# A nanobody against a HigA antidote protein

The surface covered by this nanobody was a largely helical patch of a bacterial HigA family addiction module antidote protein, where glutamates lay beside phenylalanines and a proline.

Target sequence: MSKRERVPVLPGEVLFSEFMEPFGLSQNALGRAIKVPPIRIHEIVRGKRALTPDTALRLSKFFCTTAEFWLGLQTGYDLGVAKNGLGVVLDDIKPLPGAVERLKKGVPSAHANDGTDVASHRRLKSKQAA

Starting nanobody: QVQLQESGGGLVQAGGSLRLSCAASGRSLSEFSMAWFRQTPGKEREFVAAISRLYGPTLYADSVKGRLTISRGNAKNTVSLQMNVLKPDDTAVYYCAALEKGRSGKYQYWGQGTQVTVSS

All structures and binding effects described here were predicted, and none was measured. Residues are numbered sequentially along each chain, without an antibody numbering scheme. Every swap was made in the nanobody, and each design was compared with the reference, the best design up to that point.

## Leu59Pro and Tyr107Asn

Leu59 in CDR2 lay against target Phe23, and Tyr107 in CDR3 hydrogen-bonded to the backbone of target Pro22. The calculation disfavored swapping them for proline and asparagine, and no reliable pose emerged. Proline may have strained the backbone, or asparagine may have been too short to reach.

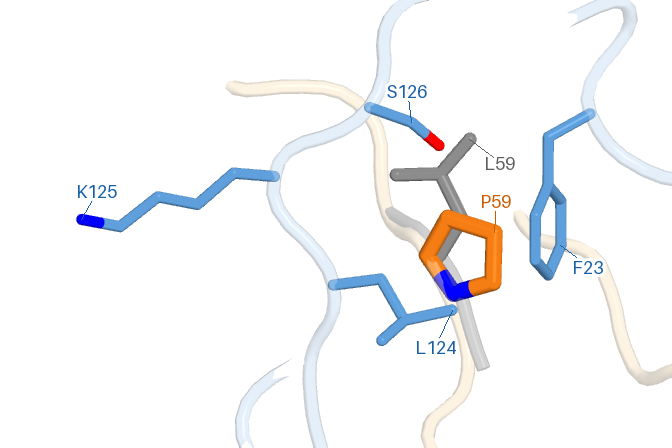
Leu59Pro laid onto the earlier pose near target Phe23, with the old side chain gray, the new one orange and target residues blue. Here and below, any dashes link polar atoms that lie close in one sampled model; the text follows the consensus of the predictions, so the two can differ.

## Leu99Phe

Leu99 in CDR3 rested on target Pro22. Phenylalanine here was disfavored, and the binder could not be placed with confidence. The ring may have fitted poorly in these surroundings.

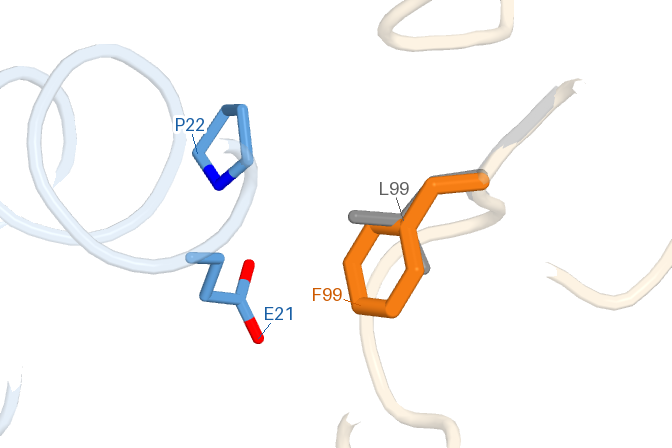
Leu99Phe overlaid on the earlier pose, beside target Glu21 and Pro22.

## Tyr55Glu

Tyr55 in CDR2 touched target Val14, Glu18, Phe69 and Leu73, and made a backbone hydrogen bond to Glu18. The calculation disfavored glutamate, leaving the pose uncertain. In this setting, losing the ring probably cost nonpolar contact.

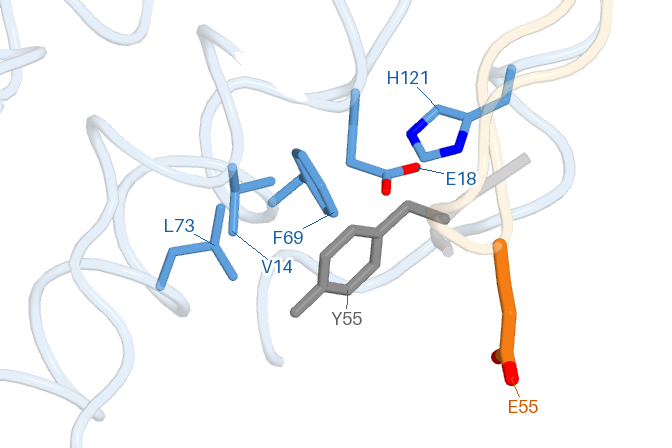
Tyr55Glu overlaid on the earlier pose, with target Val14, Glu18, Phe69 and Leu73.

## Thr58Trp and Leu59Met

In CDR2, Thr58 only grazed target Phe23, while Leu59 leaned on it. This pair was disfavored and gave no dependable structure. Tryptophan's bulk was a possible cause, though the swaps could not be separated.

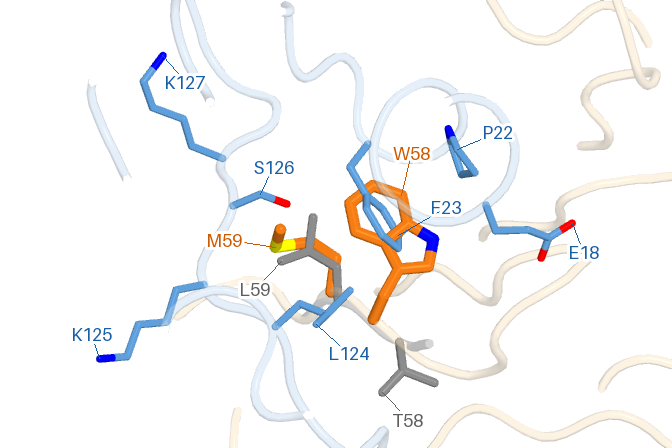
Thr58Trp and Leu59Met overlaid on the earlier pose, near target Pro22 and Phe23.

## Leu99Ile and Gly102Asp

Leu99 met target Pro22, and Gly102 in CDR3 formed a backbone hydrogen bond to target Glu21. The calculation disfavored the design and settled on no clear pose. Aspartate may have been repelled by Glu21, or isoleucine's branching may have fitted badly.

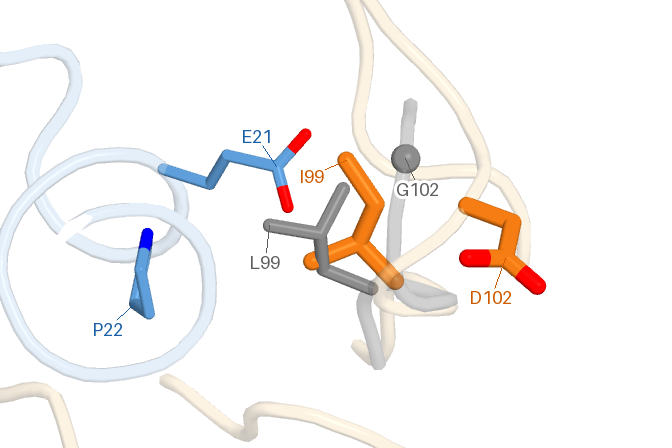
Leu99Ile and Gly102Asp overlaid on the earlier pose, beside target Glu21 and Pro22.

## Leu59Met and Ser104Gly

Leu59 contacted target Phe23, and Ser104 in CDR3 made a backbone hydrogen bond to target Glu21. The calculation favored these swaps, and the design became the reference. Both contacts survived as the pose shifted, and the binder's Tyr107 now also pressed against target Pro22. Flexibility from either new residue may have let the binder settle.

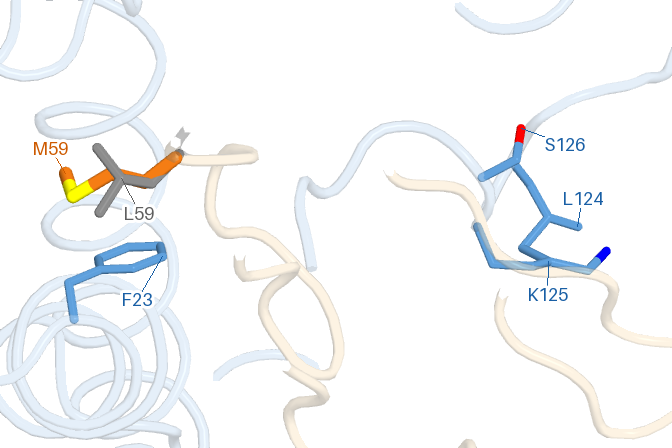
Leu59Met beside target Phe23, with target Leu124, Lys125 and Ser126.

## Tyr107Phe

Tyr107 both lay against target Pro22 and hydrogen-bonded to its backbone. Removing its hydroxyl was disfavored by the calculation. Phe107 lost the bond and scarcely reached Pro22, suggesting that the hydroxyl had held the ring in place.

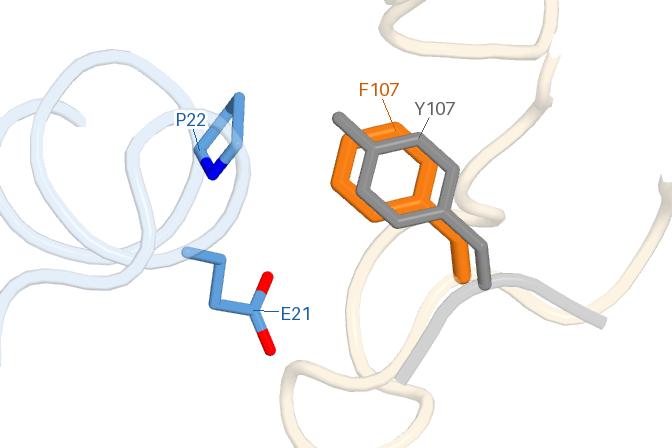
Tyr107Phe beside target Glu21 and Pro22.

## Pro57Ala

Pro57 in CDR2 sat against target Phe19 and Phe23. Alanine was strongly favored and was carried into the new reference. It touched the same rings, although the binder's Arg53 lost its salt bridge to target Glu18. The contacts did not explain the gain; a smaller residue with a freer backbone may have fitted more comfortably.

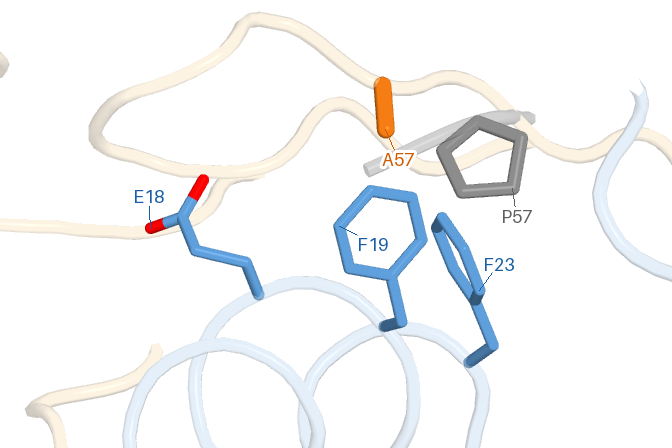
Pro57Ala with target Glu18, Phe19 and Phe23.

## Ser52His and Thr58Tyr

Ser52 in CDR2 touched and hydrogen-bonded to target Glu18, while Thr58 brushed target Phe23. The calculation strongly disfavored the two larger residues and produced no trustworthy pose. Either ring could have crowded the interface.

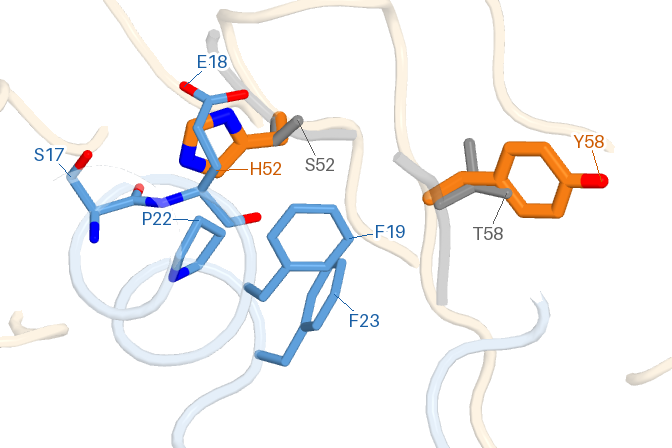
Ser52His and Thr58Tyr overlaid on the earlier pose, near target Glu18, Phe19 and Phe23.

## Tyr55Glu and Leu99Phe

Tyr55 lay against target Val14, Glu18 and Phe69, with a backbone hydrogen bond to Glu18, and Leu99 touched target Glu21 and Pro22. Although each swap had been disfavored alone in the starting design, the calculation favored them together here, making this the reference.

The pose shifted. Glu55 met target Phe19, Thr65 and Phe69, while Phe99 kept leucine's partners. The binder's Ser52 moved from target Glu18 to Phe19 and Phe23, its Leu54 lost a backbone hydrogen bond to Glu18, and its Arg53 regained the salt bridge. Closer seating of CDR2 on the aromatic patch may have helped, whether through the pairing or the swaps already carried.

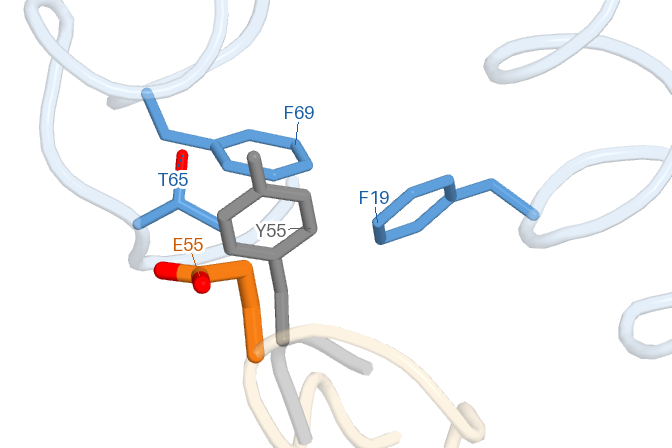
Tyr55Glu with target Phe19, Thr65 and Phe69, the old binder laid onto the new pose.

## Arg53Lys and Phe99Leu

Arg53 in CDR2 formed a salt bridge with target Glu18, and Phe99 covered target Glu21 and Pro22. This design was strongly disfavored. The new residues kept those partners, and polar contacts appeared elsewhere, but the binder's Ser52 left target Phe19 and Phe23, and its Ala57 left target Phe63. The added polar contacts apparently could not make up for the lost packing.

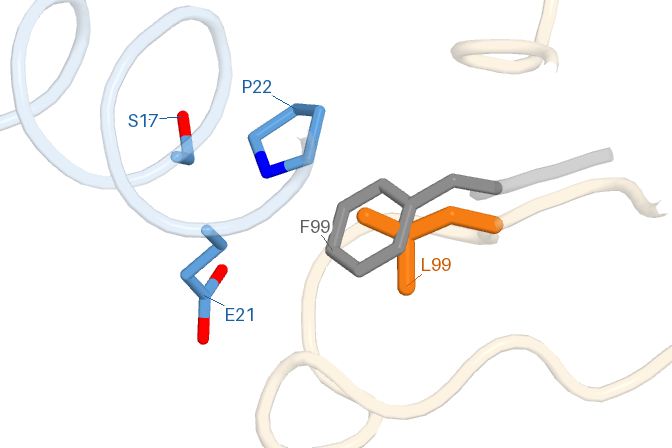
Phe99Leu with target Ser17, Glu21 and Pro22.

## Ala57Asp and Thr58Tyr

Ala57 nestled among target Phe19, Phe23 and Phe63, with Thr58 at the fringe of Phe23. The calculation strongly disfavored these swaps, and the pose was unresolved. Burying a charge among aromatic rings was probably costly, though tyrosine may have contributed.

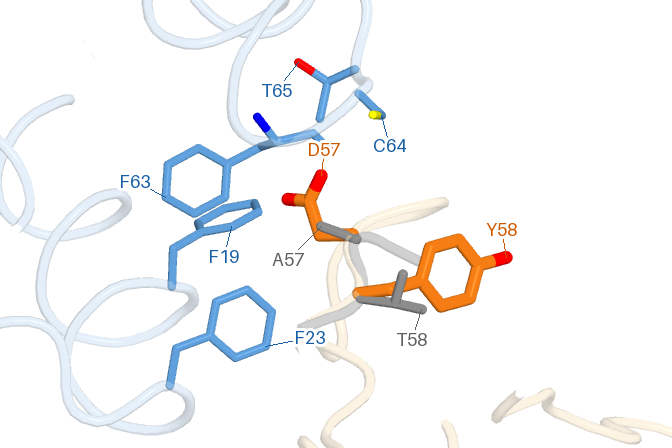
Ala57Asp and Thr58Tyr overlaid on the earlier pose, near target Phe19, Phe23 and Phe63.

## Glu55Met and Lys101Val

Glu55 touched target Phe19, Thr65 and Phe69. Lys101 in CDR3 lay along target Ser17 and Glu18, forming a salt bridge with the latter. Replacing both was strongly disfavored, with no reliable placement of the binder. Valine could not supply the salt bridge, a plausible cost, but methionine's share remained unknown.

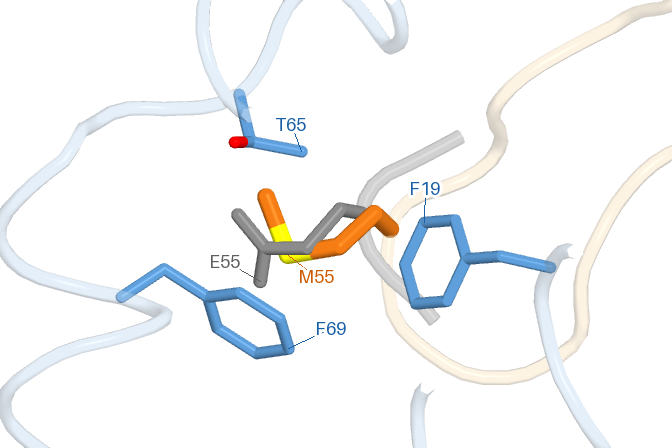
Glu55Met with target Phe19, Thr65 and Phe69.

## Leu54Tyr and Ala57Val

Leu54 in CDR2 contacted target Glu18, Phe19 and Phe69, and Ala57 met target Phe19, Phe23 and Phe63. The calculation strongly disfavored enlarging them. In a shifted pose, Val57 kept its partners, while Tyr54 traded Phe69 for target Val14. The binder's Ser52 lost Phe23 and its Glu55 lost Phe19, suggesting that extra bulk displaced the loop.

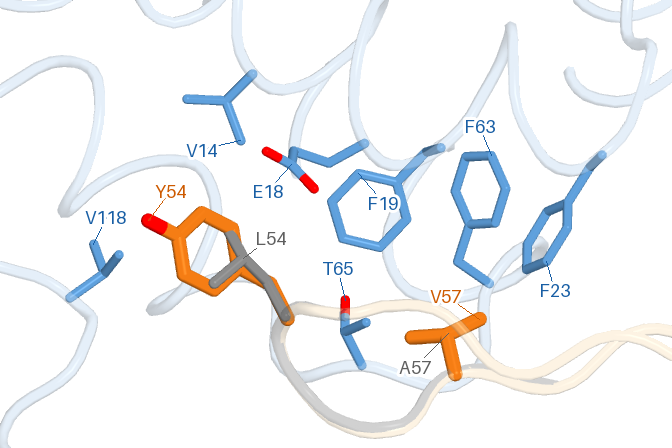
Leu54Tyr and Ala57Val near target Val14, Phe19, Phe23 and Phe63, the old binder laid onto the new pose.

## Glu55Trp and Phe99Trp

Glu55 rested against target Phe19, Thr65 and Phe69, and Phe99 against target Glu21 and Pro22. Tryptophan at both positions was strongly disfavored and yielded no credible pose. One or both rings may have been too large.

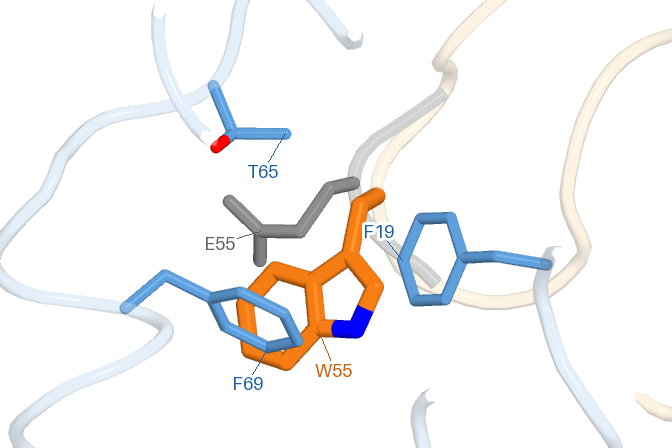
Glu55Trp overlaid on the earlier pose, with target Phe19, Thr65 and Phe69.

## Ala57Pro

Ala57 touched target Phe19, Phe23 and Phe63. The calculation strongly disfavored restoring proline. Pro57 missed Phe63, the binder's Ser52 lost Phe19 and Phe23, and its Glu55 lost Phe19. This lone swap suggested that alanine let the neighboring residues reach the aromatic patch.

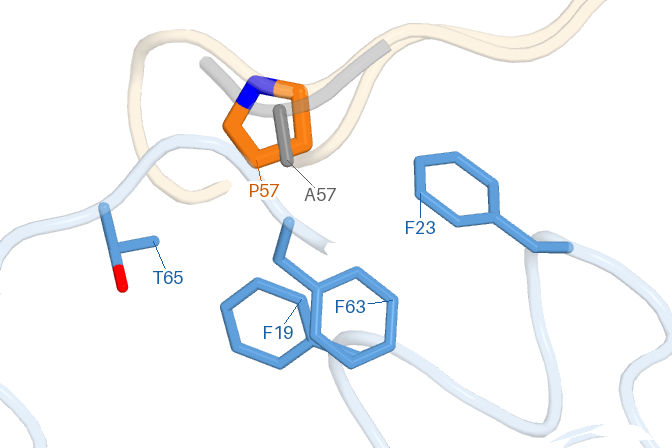
Ala57Pro with target Phe19, Phe23, Phe63 and Thr65.

## Ala57Val and Phe99Leu

Ala57 faced target Phe19, Phe23 and Phe63, while Phe99 spanned target Glu21 and Pro22. These swaps were strongly disfavored by the calculation. The pose shifted, with Val57 losing Phe63 and Leu99 losing Pro22. The binder's Ser52 moved from the phenylalanines to target Glu18 and Pro22, and its Glu55 left Phe19. Either swap may have loosened CDR2's fit.

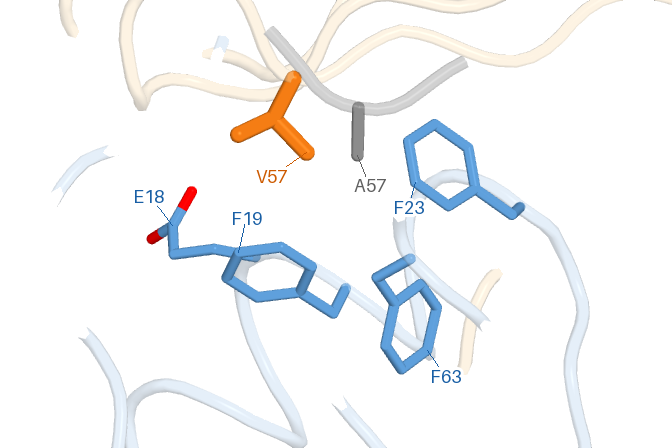
Ala57Val with target Glu18, Phe19, Phe23 and Phe63.

## What the target wanted

The best design carried Tyr55Glu, Pro57Ala, Leu59Met, Leu99Phe and Ser104Gly. The calculation strongly favored it over the start, and its predicted interface was confident.

Final nanobody: QVQLQESGGGLVQAGGSLRLSCAASGRSLSEFSMAWFRQTPGKEREFVAAISRLEGATMYADSVKGRLTISRGNAKNTVSLQMNVLKPDDTAVYYCAAFEKGRGGKYQYWGQGTQVTVSS

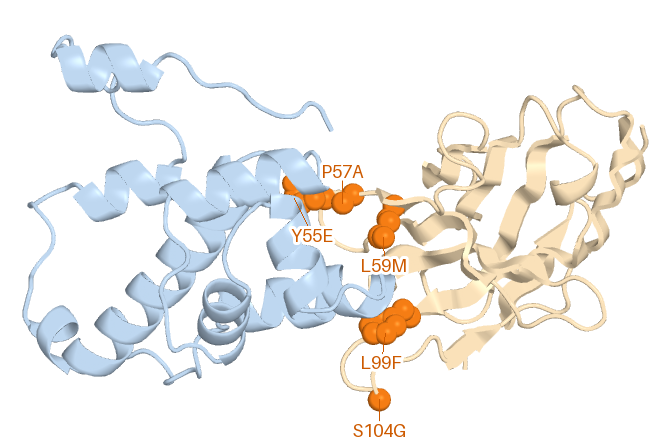
The final complex, with the target pale blue, the binder pale orange and the side chains that differ from the start as orange spheres.

The predictions favored CDR2 seated closely on target Phe19, Phe23, Phe63 and Phe69. The clearest preference was for a small, nonpolar alanine at binder position 57. Around it, the best design had compact Ser52, aliphatic Leu54 and flexible Met59, which reached target Phe23 and Leu25. Glu55 and aromatic Phe99 were favored only together, in an already modified binder, and Gly104 was never tested alone.

At target Pro22, the predictions favored a tyrosine at binder position 107, with its hydroxyl bonded to the target backbone. The binder's Arg53 and Lys101 supplied positive charge for target Glu18, though neither was varied alone.

The predictions argued against proline at binder position 57 and phenylalanine at 107. Designs with valine or aspartate at 57, large rings at 52, 54 or 58, tryptophan at 55 and 99, proline at 59 or aspartate at 102 were also disfavored, although each of these swaps came with another.